# An antibody Fv against a Sulfurimonas CZB domain

The starting design is an antibody Fv that sits across a loop and neighboring helices of its target, a CZB domain-containing protein from Sulfurimonas. The heavy chain (HC) mainly covers the loop, while the light chain (LC) meets a helix. All structures here, and all gains, losses and ties, are computed rather than measured.

Target: MGIQNRLFTTLVKVDHILFKSNAYSTVLNEDASKEFPDHKHCRMGQWYLGIGQERFGNTTAFKKMDAPHATVHDSVAKNMVFVKEHSVLKADHPKIIVENFKKMEDASMELFKDLDRMIKEYDETR

Starting design: VH: QVQLVQSGAEVKKPGASVKVSCKAFGYTSTRSDIHWVRQAPGQGLEWVGWILIDNSNTNYAQKFQGRVTMTRDTSISTAYMELSRLRSDDTAVYYCARQRSGTPGEIIWGQGTMVTVSS VL: DIQMTQSPSSVSASVGDRVTIACRASESVTSRLNWYQQRPGKAPQLLIYAADTLRSGVPSRFSGSGSGTDFTLTINSLQPEDFATYYCQQYQDDPYTFGGGTKLEIK

Predicted complex (target, then binder):
Amino acid sequence: MGIQNRLFTTLVKVDHILFKSNAYSTVLNEDASKEFPDHKHCRMGQWYLGIGQERFGNTTAFKKMDAPHATVHDSVAKNMVFVKEHSVLKADHPKIIVENFKKMEDASMELFKDLDRMIKEYDETR
Amino acid sequence: QVQLVQSGAEVKKPGASVKVSCKAFGYTSTRSDIHWVRQAPGQGLEWVGWILIDNSNTNYAQKFQGRVTMTRDTSISTAYMELSRLRSDDTAVYYCARQRSGTPGEIIWGQGTMVTVSS
Amino acid sequence: DIQMTQSPSSVSASVGDRVTIACRASESVTSRLNWYQQRPGKAPQLLIYAADTLRSGVPSRFSGSGSGTDFTLTINSLQPEDFATYYCQQYQDDPYTFGGGTKLEIK
């Protein structure tokens, strides 16, 4: 059903907005106790490997979204290395951290576009 | 200090099945993948598939679809790979590797299990 | 499937030498590429992930570079313990394919 698909993609977007917010806060507070899942283990990742593949796997946007989704999670994981090493403010690490967050935000925008495109592509072929 | 210990070497005839176990010691996270990788004697590494520990989702290389089954038992921290309808070219060392989610540098390999398929 | 082509298949070098190993993907893997070292009779060991990031504890004489389809592993000032076989592996898309390996032998 169209409304259920749109509600789910909205939920996924909110999940990743919260993921990003938590990542910024964790780096600012240098909270080495925080853990962030990779893209296969978040709610979107579980859906992508299961029901999402079954329902939307024929859309071009579905295939395309995995790379930006992975990049969002990978960029945070790279910054968490500095947090766990207690080295956020050392050497050129602040510059690298900002660059990784920029990659995260660019990938997040692409992911959200791909989610919307997937729904439009699916609706147009049904 | 996490270690993966695999089951012992197996000798099988063509057409049989083999089930290799991979037990984790000292691991505390359920957000992990287990990858299975094999290596025929004198050859390179070949990815077989993965299983997600927290929900049992699997993905297998097309070459093994229909012949491989990956499972896990979280109560004993053990993952399994079963390969059926064995052929002589399945002779290889089979490795498990555990990747902790969100920490790409944290991957631990088992010692390998030699599976020999001979007529 | 993404094919990974590694070159050279073998190389002879002396302690102190600099060695470069290439890995080419049949399609973009972005930066989702691992480098492994494998000594005879042992499991592979991760050296580098995300194309260019050294695993904790890996000596700084190892470095990785590249993105997209073309990647290199460089070993500066080879040590006796570096004589092993090296594999690249992409993790962009299933199956997570390996290169064919590069055997590094003492000259």

Numbering is sequential along each chain, and residues without an HC or LC label are the target's. HC Ser101 hydrogen-bonds to Asp38 and His41, while HC Arg100 and LC Arg32 form salt bridges with Glu35 and Asp74, respectively. Each design is built on and compared with the template, the best design so far.

## CDR-H3 and the target loop

HC Thr103 has no stable contact with the target. Is HC T103Y predicted to reduce binding?

Result: No, predicted binding increases, and the mutation joins the template. The tyrosine rests against Glu35, probably spanning a gap that threonine cannot.

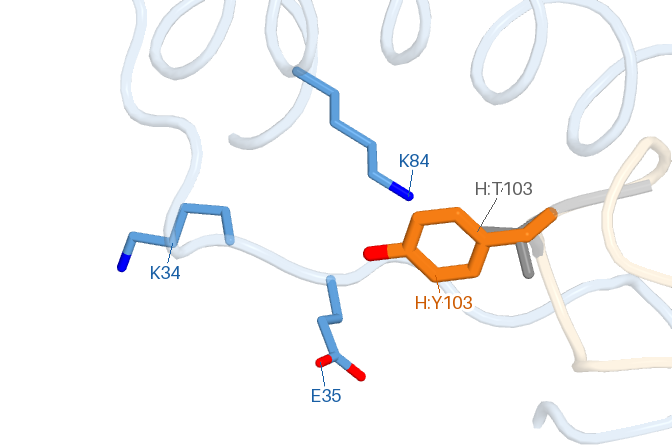
HC T103Y near Lys34, Glu35 and Lys84, with the old side chain gray, the new one orange and target residues blue. Here and below, any dashes link polar atoms that lie close in one sampled model; the discussion ignores those that don't recur across predictions.

HC Gly102 grazes Phe36, Pro37, Asp38 and Ala77. Is HC G102L an improvement over the template?

Result: No, it is a large step backward in predicted binding. The Fv can no longer be placed reliably on the target, which suggests that this spot has no room for leucine.

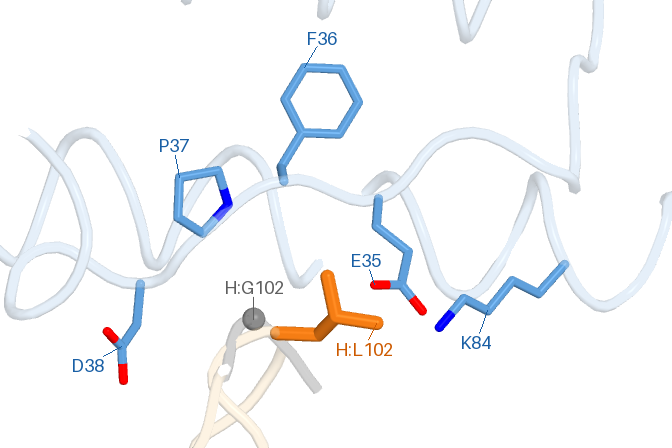
HC G102L with Glu35, Phe36, Pro37, Asp38 and Lys84.

## CDR-H1 and CDR-H2

HC Arg31 lies against Pro37, and HC Ser32 only brushes His41 in the template. Does HC R31L with HC S32H gain or lose predicted affinity?

Result: Neither; computed affinity is about the same, and the template stays. HC Leu31 meets His41 instead of Pro37, perhaps an even trade, while HC His32 remains marginal.

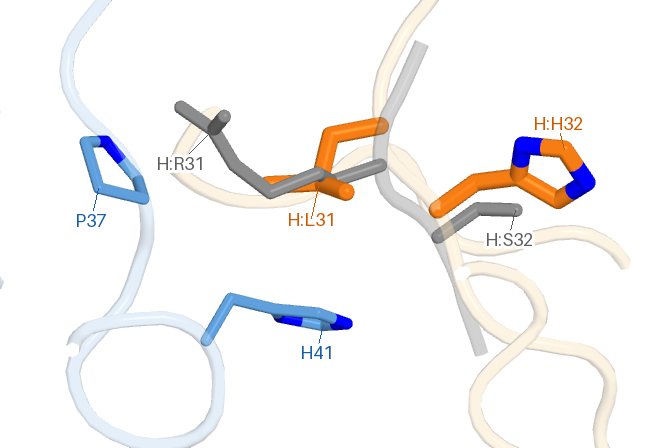
HC R31L and S32H beside Pro37 and His41.

HC Asn55 hydrogen-bonds to Gln46. True or false: HC N55S strengthens modelled binding.

Result: True, modelled binding improves, and the mutation is kept. Serine preserves the Gln46 bond, while HC Asp33 gains a hydrogen bond to His41 and HC Leu52 meets Lys40. The shorter side chain may let these neighbors settle closer.

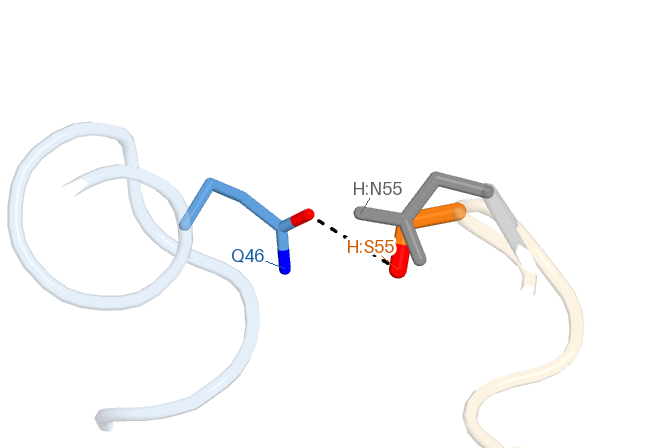
HC N55S beside Gln46.

## The helix around Lys78

LC Thr53 just reaches Lys78. Is LC T53N expected to weaken or strengthen binding?

Result: Neither; predicted binding is steady, and the template is unchanged. Asparagine touches Lys78 just as lightly. Elsewhere HC Asp54 meets His41 and LC Arg32 leaves Ala70, shifts that may cancel.

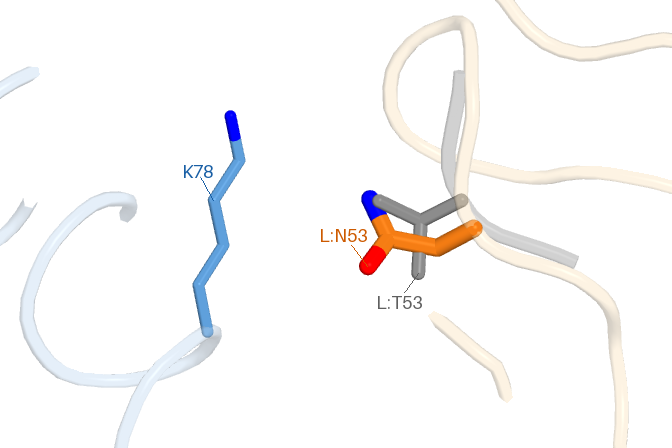
LC T53N beside Lys78.

HC Gly105 makes no lasting target contact. Could HC G105Y weaken the modelled interaction?

Result: Yes, it is predicted to weaken it, so the template keeps glycine. The ring does lie against Val81, and the contacts do not explain the loss.

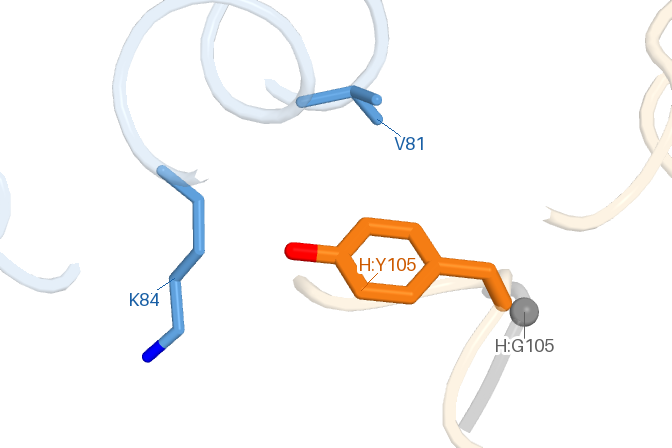
HC G105Y near Val81 and Lys84.

HC Pro104 rests on Ala77, while LC Thr30 and LC Ser31 have no consistent partners. Does combining HC P104L, LC T30N and LC S31D reduce predicted binding?

Result: No, computed binding increases, and all three mutations enter the template. HC Leu104 stretches across Asp74, Ala77 and Lys78. LC Asp31 forms a salt bridge with Lys78, though it also nears the negative Asp74, and LC Asn30 skims Ala67. HC Tyr103 loses its Glu35 contact. Broader packing and the charge pair may both help, but their effects cannot be separated.

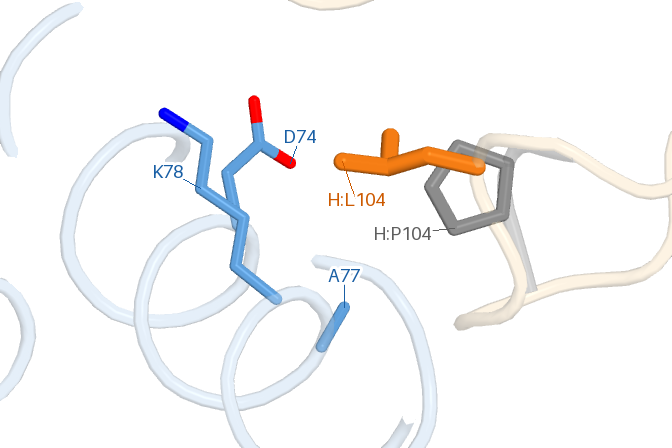
HC P104L with Asp74, Ala77 and Lys78.

## From Asp38 to Val81

HC Ser101 hydrogen-bonds to the backbone and side chain of Asp38 and sits against His41. Is HC S101M an improvement over the template?

Result: No, predicted binding is far weaker, and serine stays. Methionine touches Pro37, Asp38 and His41 but makes neither hydrogen bond, the likely reason for the drop. Among other shifts, HC Arg31 leaves Pro37, HC Trp50 reaches Lys40 and HC Asn57 bonds to Gln46.

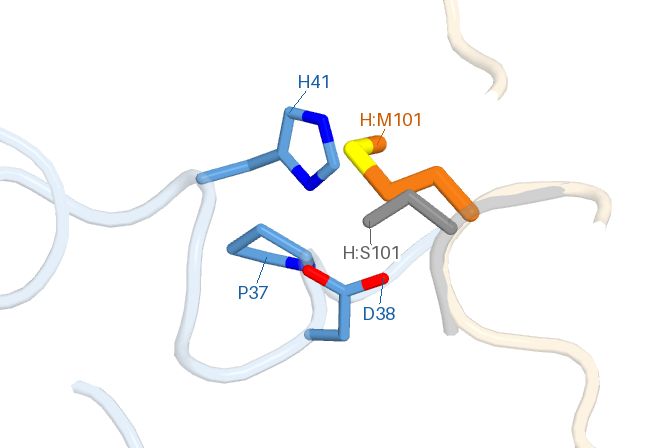
HC S101M with Pro37, Asp38 and His41.

In the current template, neither HC Gly105 nor LC Thr53 holds a target contact. Does pairing HC G105Y with LC T53N gain or lose computed affinity?

Result: It gains predicted affinity, and both mutations are carried forward. HC Tyr105 covers Val81, and LC Asn53 grazes Lys78. HC Tyr103 regains Glu35 and hydrogen-bonds to Lys84, while HC Trp50 meets Lys40. Neither mutation helps alone on the earlier template, so the benefit probably depends on their pairing or on the changed surroundings, such as HC Leu104.

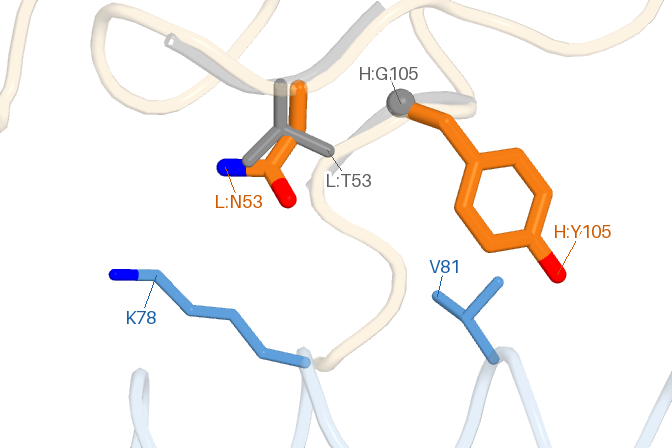
HC G105Y and LC T53N with Lys78 and Val81.

## His41 and the helical face

HC Arg31 leans on Pro37, and HC Ser55 now touches Gln46 only faintly. True or false: HC R31T with HC S55Y strengthens predicted binding.

Result: False; modelled binding is essentially unchanged, and the template stands. Both new side chains meet His41, and HC Tyr55 also lies along Gln46. The loss of a salt bridge between LC Asp93 and Lys63 may offset this packing.

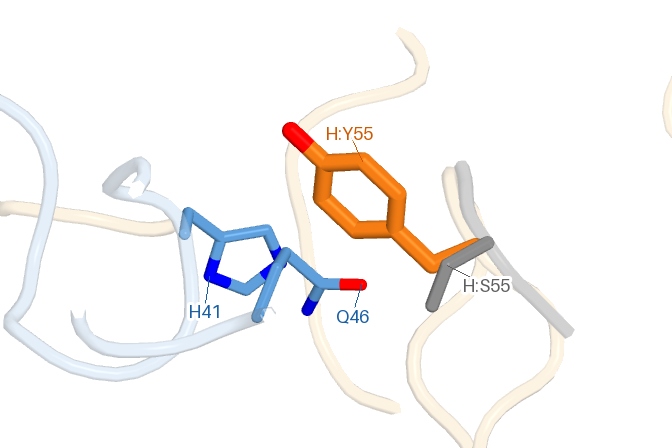
HC S55Y beside His41 and Gln46.

HC Arg31 contacts Pro37, HC Leu104 covers Ala77 and Lys78, and LC Asp93 pairs with Lys63. Do HC R31L, HC L104N and LC D93W together weaken or strengthen modelled binding?

Result: They weaken predicted binding sharply, and none is kept. HC Leu31 meets His41, but HC Asn104 and LC Trp93 find no stable partners. Since HC R31L also appears in a neutral design, the lost helix packing and salt bridge are the likelier causes.

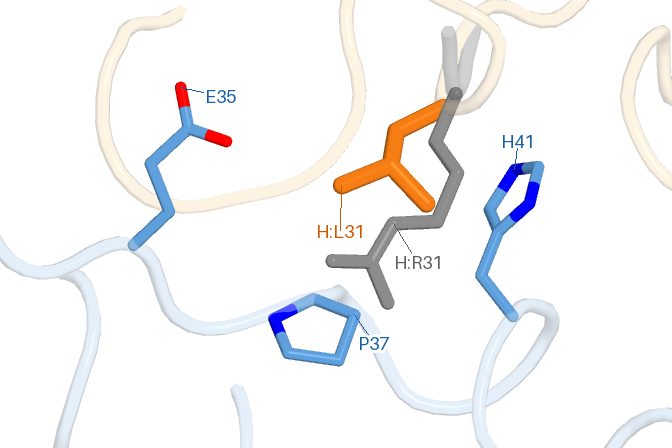
HC R31L with Glu35, Pro37 and His41.

HC Leu104 lies over Ala77 and Lys78, and LC Asn53 brushes Lys78. Could HC L104V with LC N53S weaken the computed interaction?

Result: Yes, a large loss is predicted, and the template remains. Neither replacement keeps hold of the target, and LC Asp31 no longer sits close to Asp74. Valine is hydrophobic but probably too short to reach the helix, although the serine may share the blame.

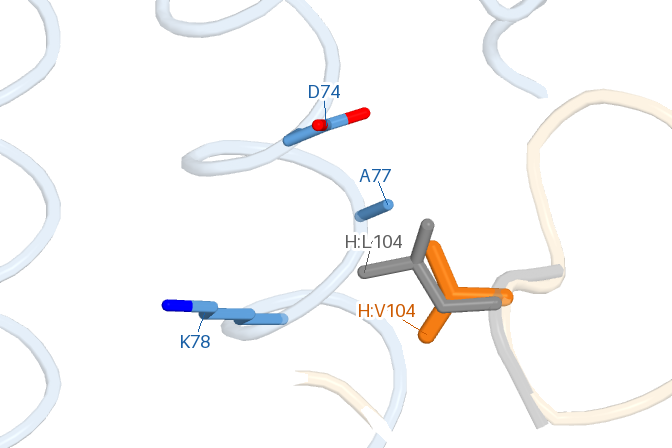
HC L104V with Asp74, Ala77 and Lys78.

## Around Lys40 and CDR-H3

HC Tyr27 skims Glu35, HC Leu52 rests against Lys40 and His41, and HC Tyr103 both lies against and hydrogen-bonds to Glu35 and Lys84. Do HC Y27K, L52Q and Y103K together reduce predicted binding?

Result: Yes, computed binding falls, and the design is set aside. HC Lys27 has no lasting contact, and HC Gln52 trades packing for hydrogen bonds to Gln46 and the Lys40 backbone. HC Lys103 pairs with Glu35 but approaches the positive Lys84, while LC Asp93 loses Lys63. Lost packing and repulsion plausibly outweigh the new polar bonds.

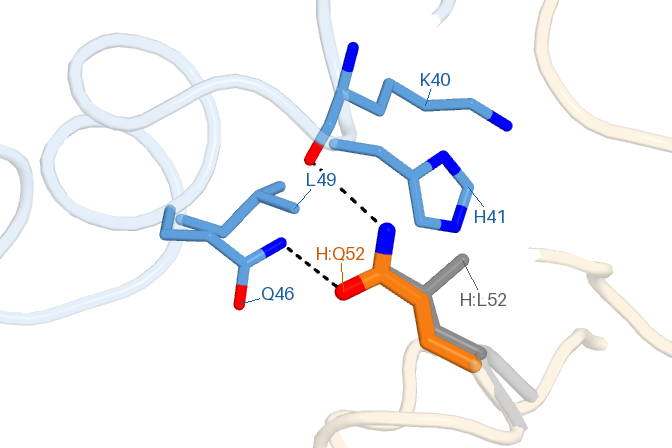
HC L52Q with Lys40, His41, Gln46 and Leu49.

HC Trp50 lies against Lys40 and Leu49, LC Asp31 pairs with Lys78 near Asp74, and LC Tyr96 grazes Lys40. Is the design with HC W50Q, LC D31A and LC Y96E an improvement over the template?

Result: No, predicted binding takes a large step backward, and the template holds. HC Gln50 hydrogen-bonds to Lys40 and LC Asp94 gains a salt bridge to it, but LC Ala31 and LC Glu96 do not engage the target. The new bonds apparently cannot replace the aromatic packing and the Lys78 charge pair.

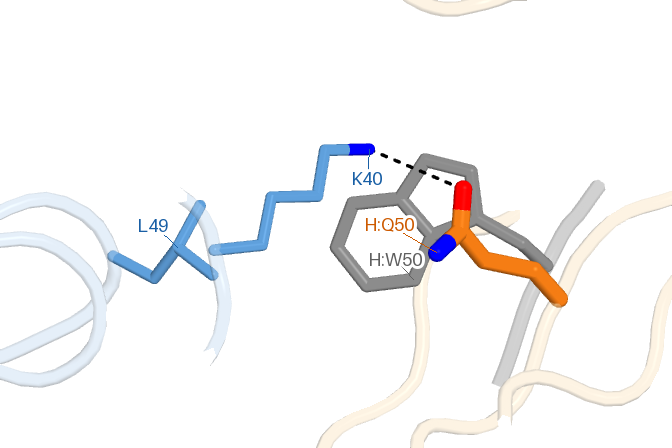
HC W50Q beside Lys40 and Leu49.

HC Ser101 hydrogen-bonds to Asp38 and touches His41, while HC Tyr105 covers Val81. Does HC S101F with HC Y105R gain or lose modelled affinity?

Result: It loses a great deal of predicted affinity and is not kept. HC Phe101 touches His41 without bonding to Asp38. HC Arg105 keeps Val81 and adds a salt bridge with Glu85, but HC Arg31 leaves Pro37, HC Tyr103 loses its Lys84 hydrogen bond and LC Asp93 loses Lys63. As with methionine, the missing serine hydroxyl is a likely cause, though this pair does not isolate it.

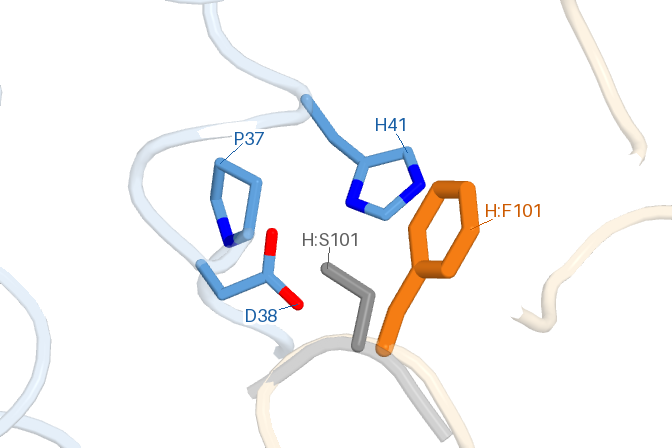
HC S101F with Pro37, Asp38 and His41.

## The whole interface

The best design carries HC N55S, T103Y, P104L and G105Y with LC T30N, S31D and T53N. It is predicted to bind far better than the start, and its interface is modelled with confidence.

Best design: VH: QVQLVQSGAEVKKPGASVKVSCKAFGYTSTRSDIHWVRQAPGQGLEWVGWILIDSSNTNYAQKFQGRVTMTRDTSISTAYMELSRLRSDDTAVYYCARQRSGYLYEIIWGQGTMVTVSS VL: DIQMTQSPSSVSASVGDRVTIACRASESVNDRLNWYQQRPGKAPQLLIYAADNLRSGVPSRFSGSGSGTDFTLTINSLQPEDFATYYCQQYQDDPYTFGGGTKLEIK

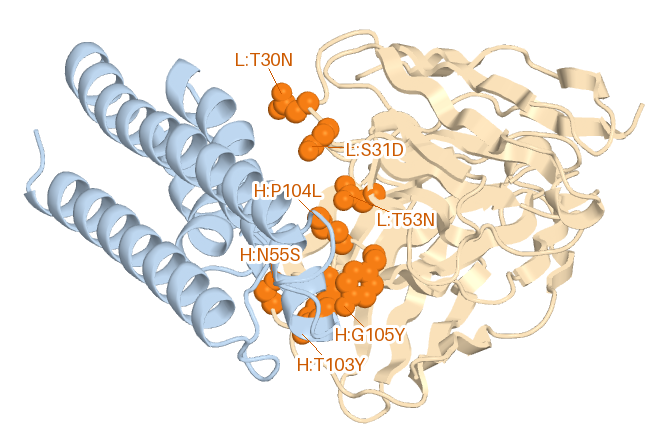
The whole complex, with the target pale blue, the binder pale orange and side chains that differ from the start as orange spheres.

At the target loop, the predictions favor small residues: HC Ser101 to hydrogen-bond with Asp38, and HC Gly102 where space appears tight. Around them they favor large packing side chains, with HC Trp50 and HC Leu52 over Lys40, HC Tyr103 between Glu35 and Lys84, and HC Leu104 across Ala77 and Lys78. HC Tyr105 on Val81 is favored only in combination with other mutations, and serine is preferred to asparagine at HC position 55.

The favored design also matches charges, pairing HC Arg100 with Glu35, LC Arg32 with Asp74, LC Asp31 with Lys78 and LC Asp93 with Lys63. HC position 31 appears tolerant. The predictions argue against bulk at HC positions 101 and 102. On the less direct evidence of combined mutations, they also disfavor shorter or polar replacements at HC positions 50, 52 and 104, a positive charge beside Lys84, and removal of the LC salt bridges.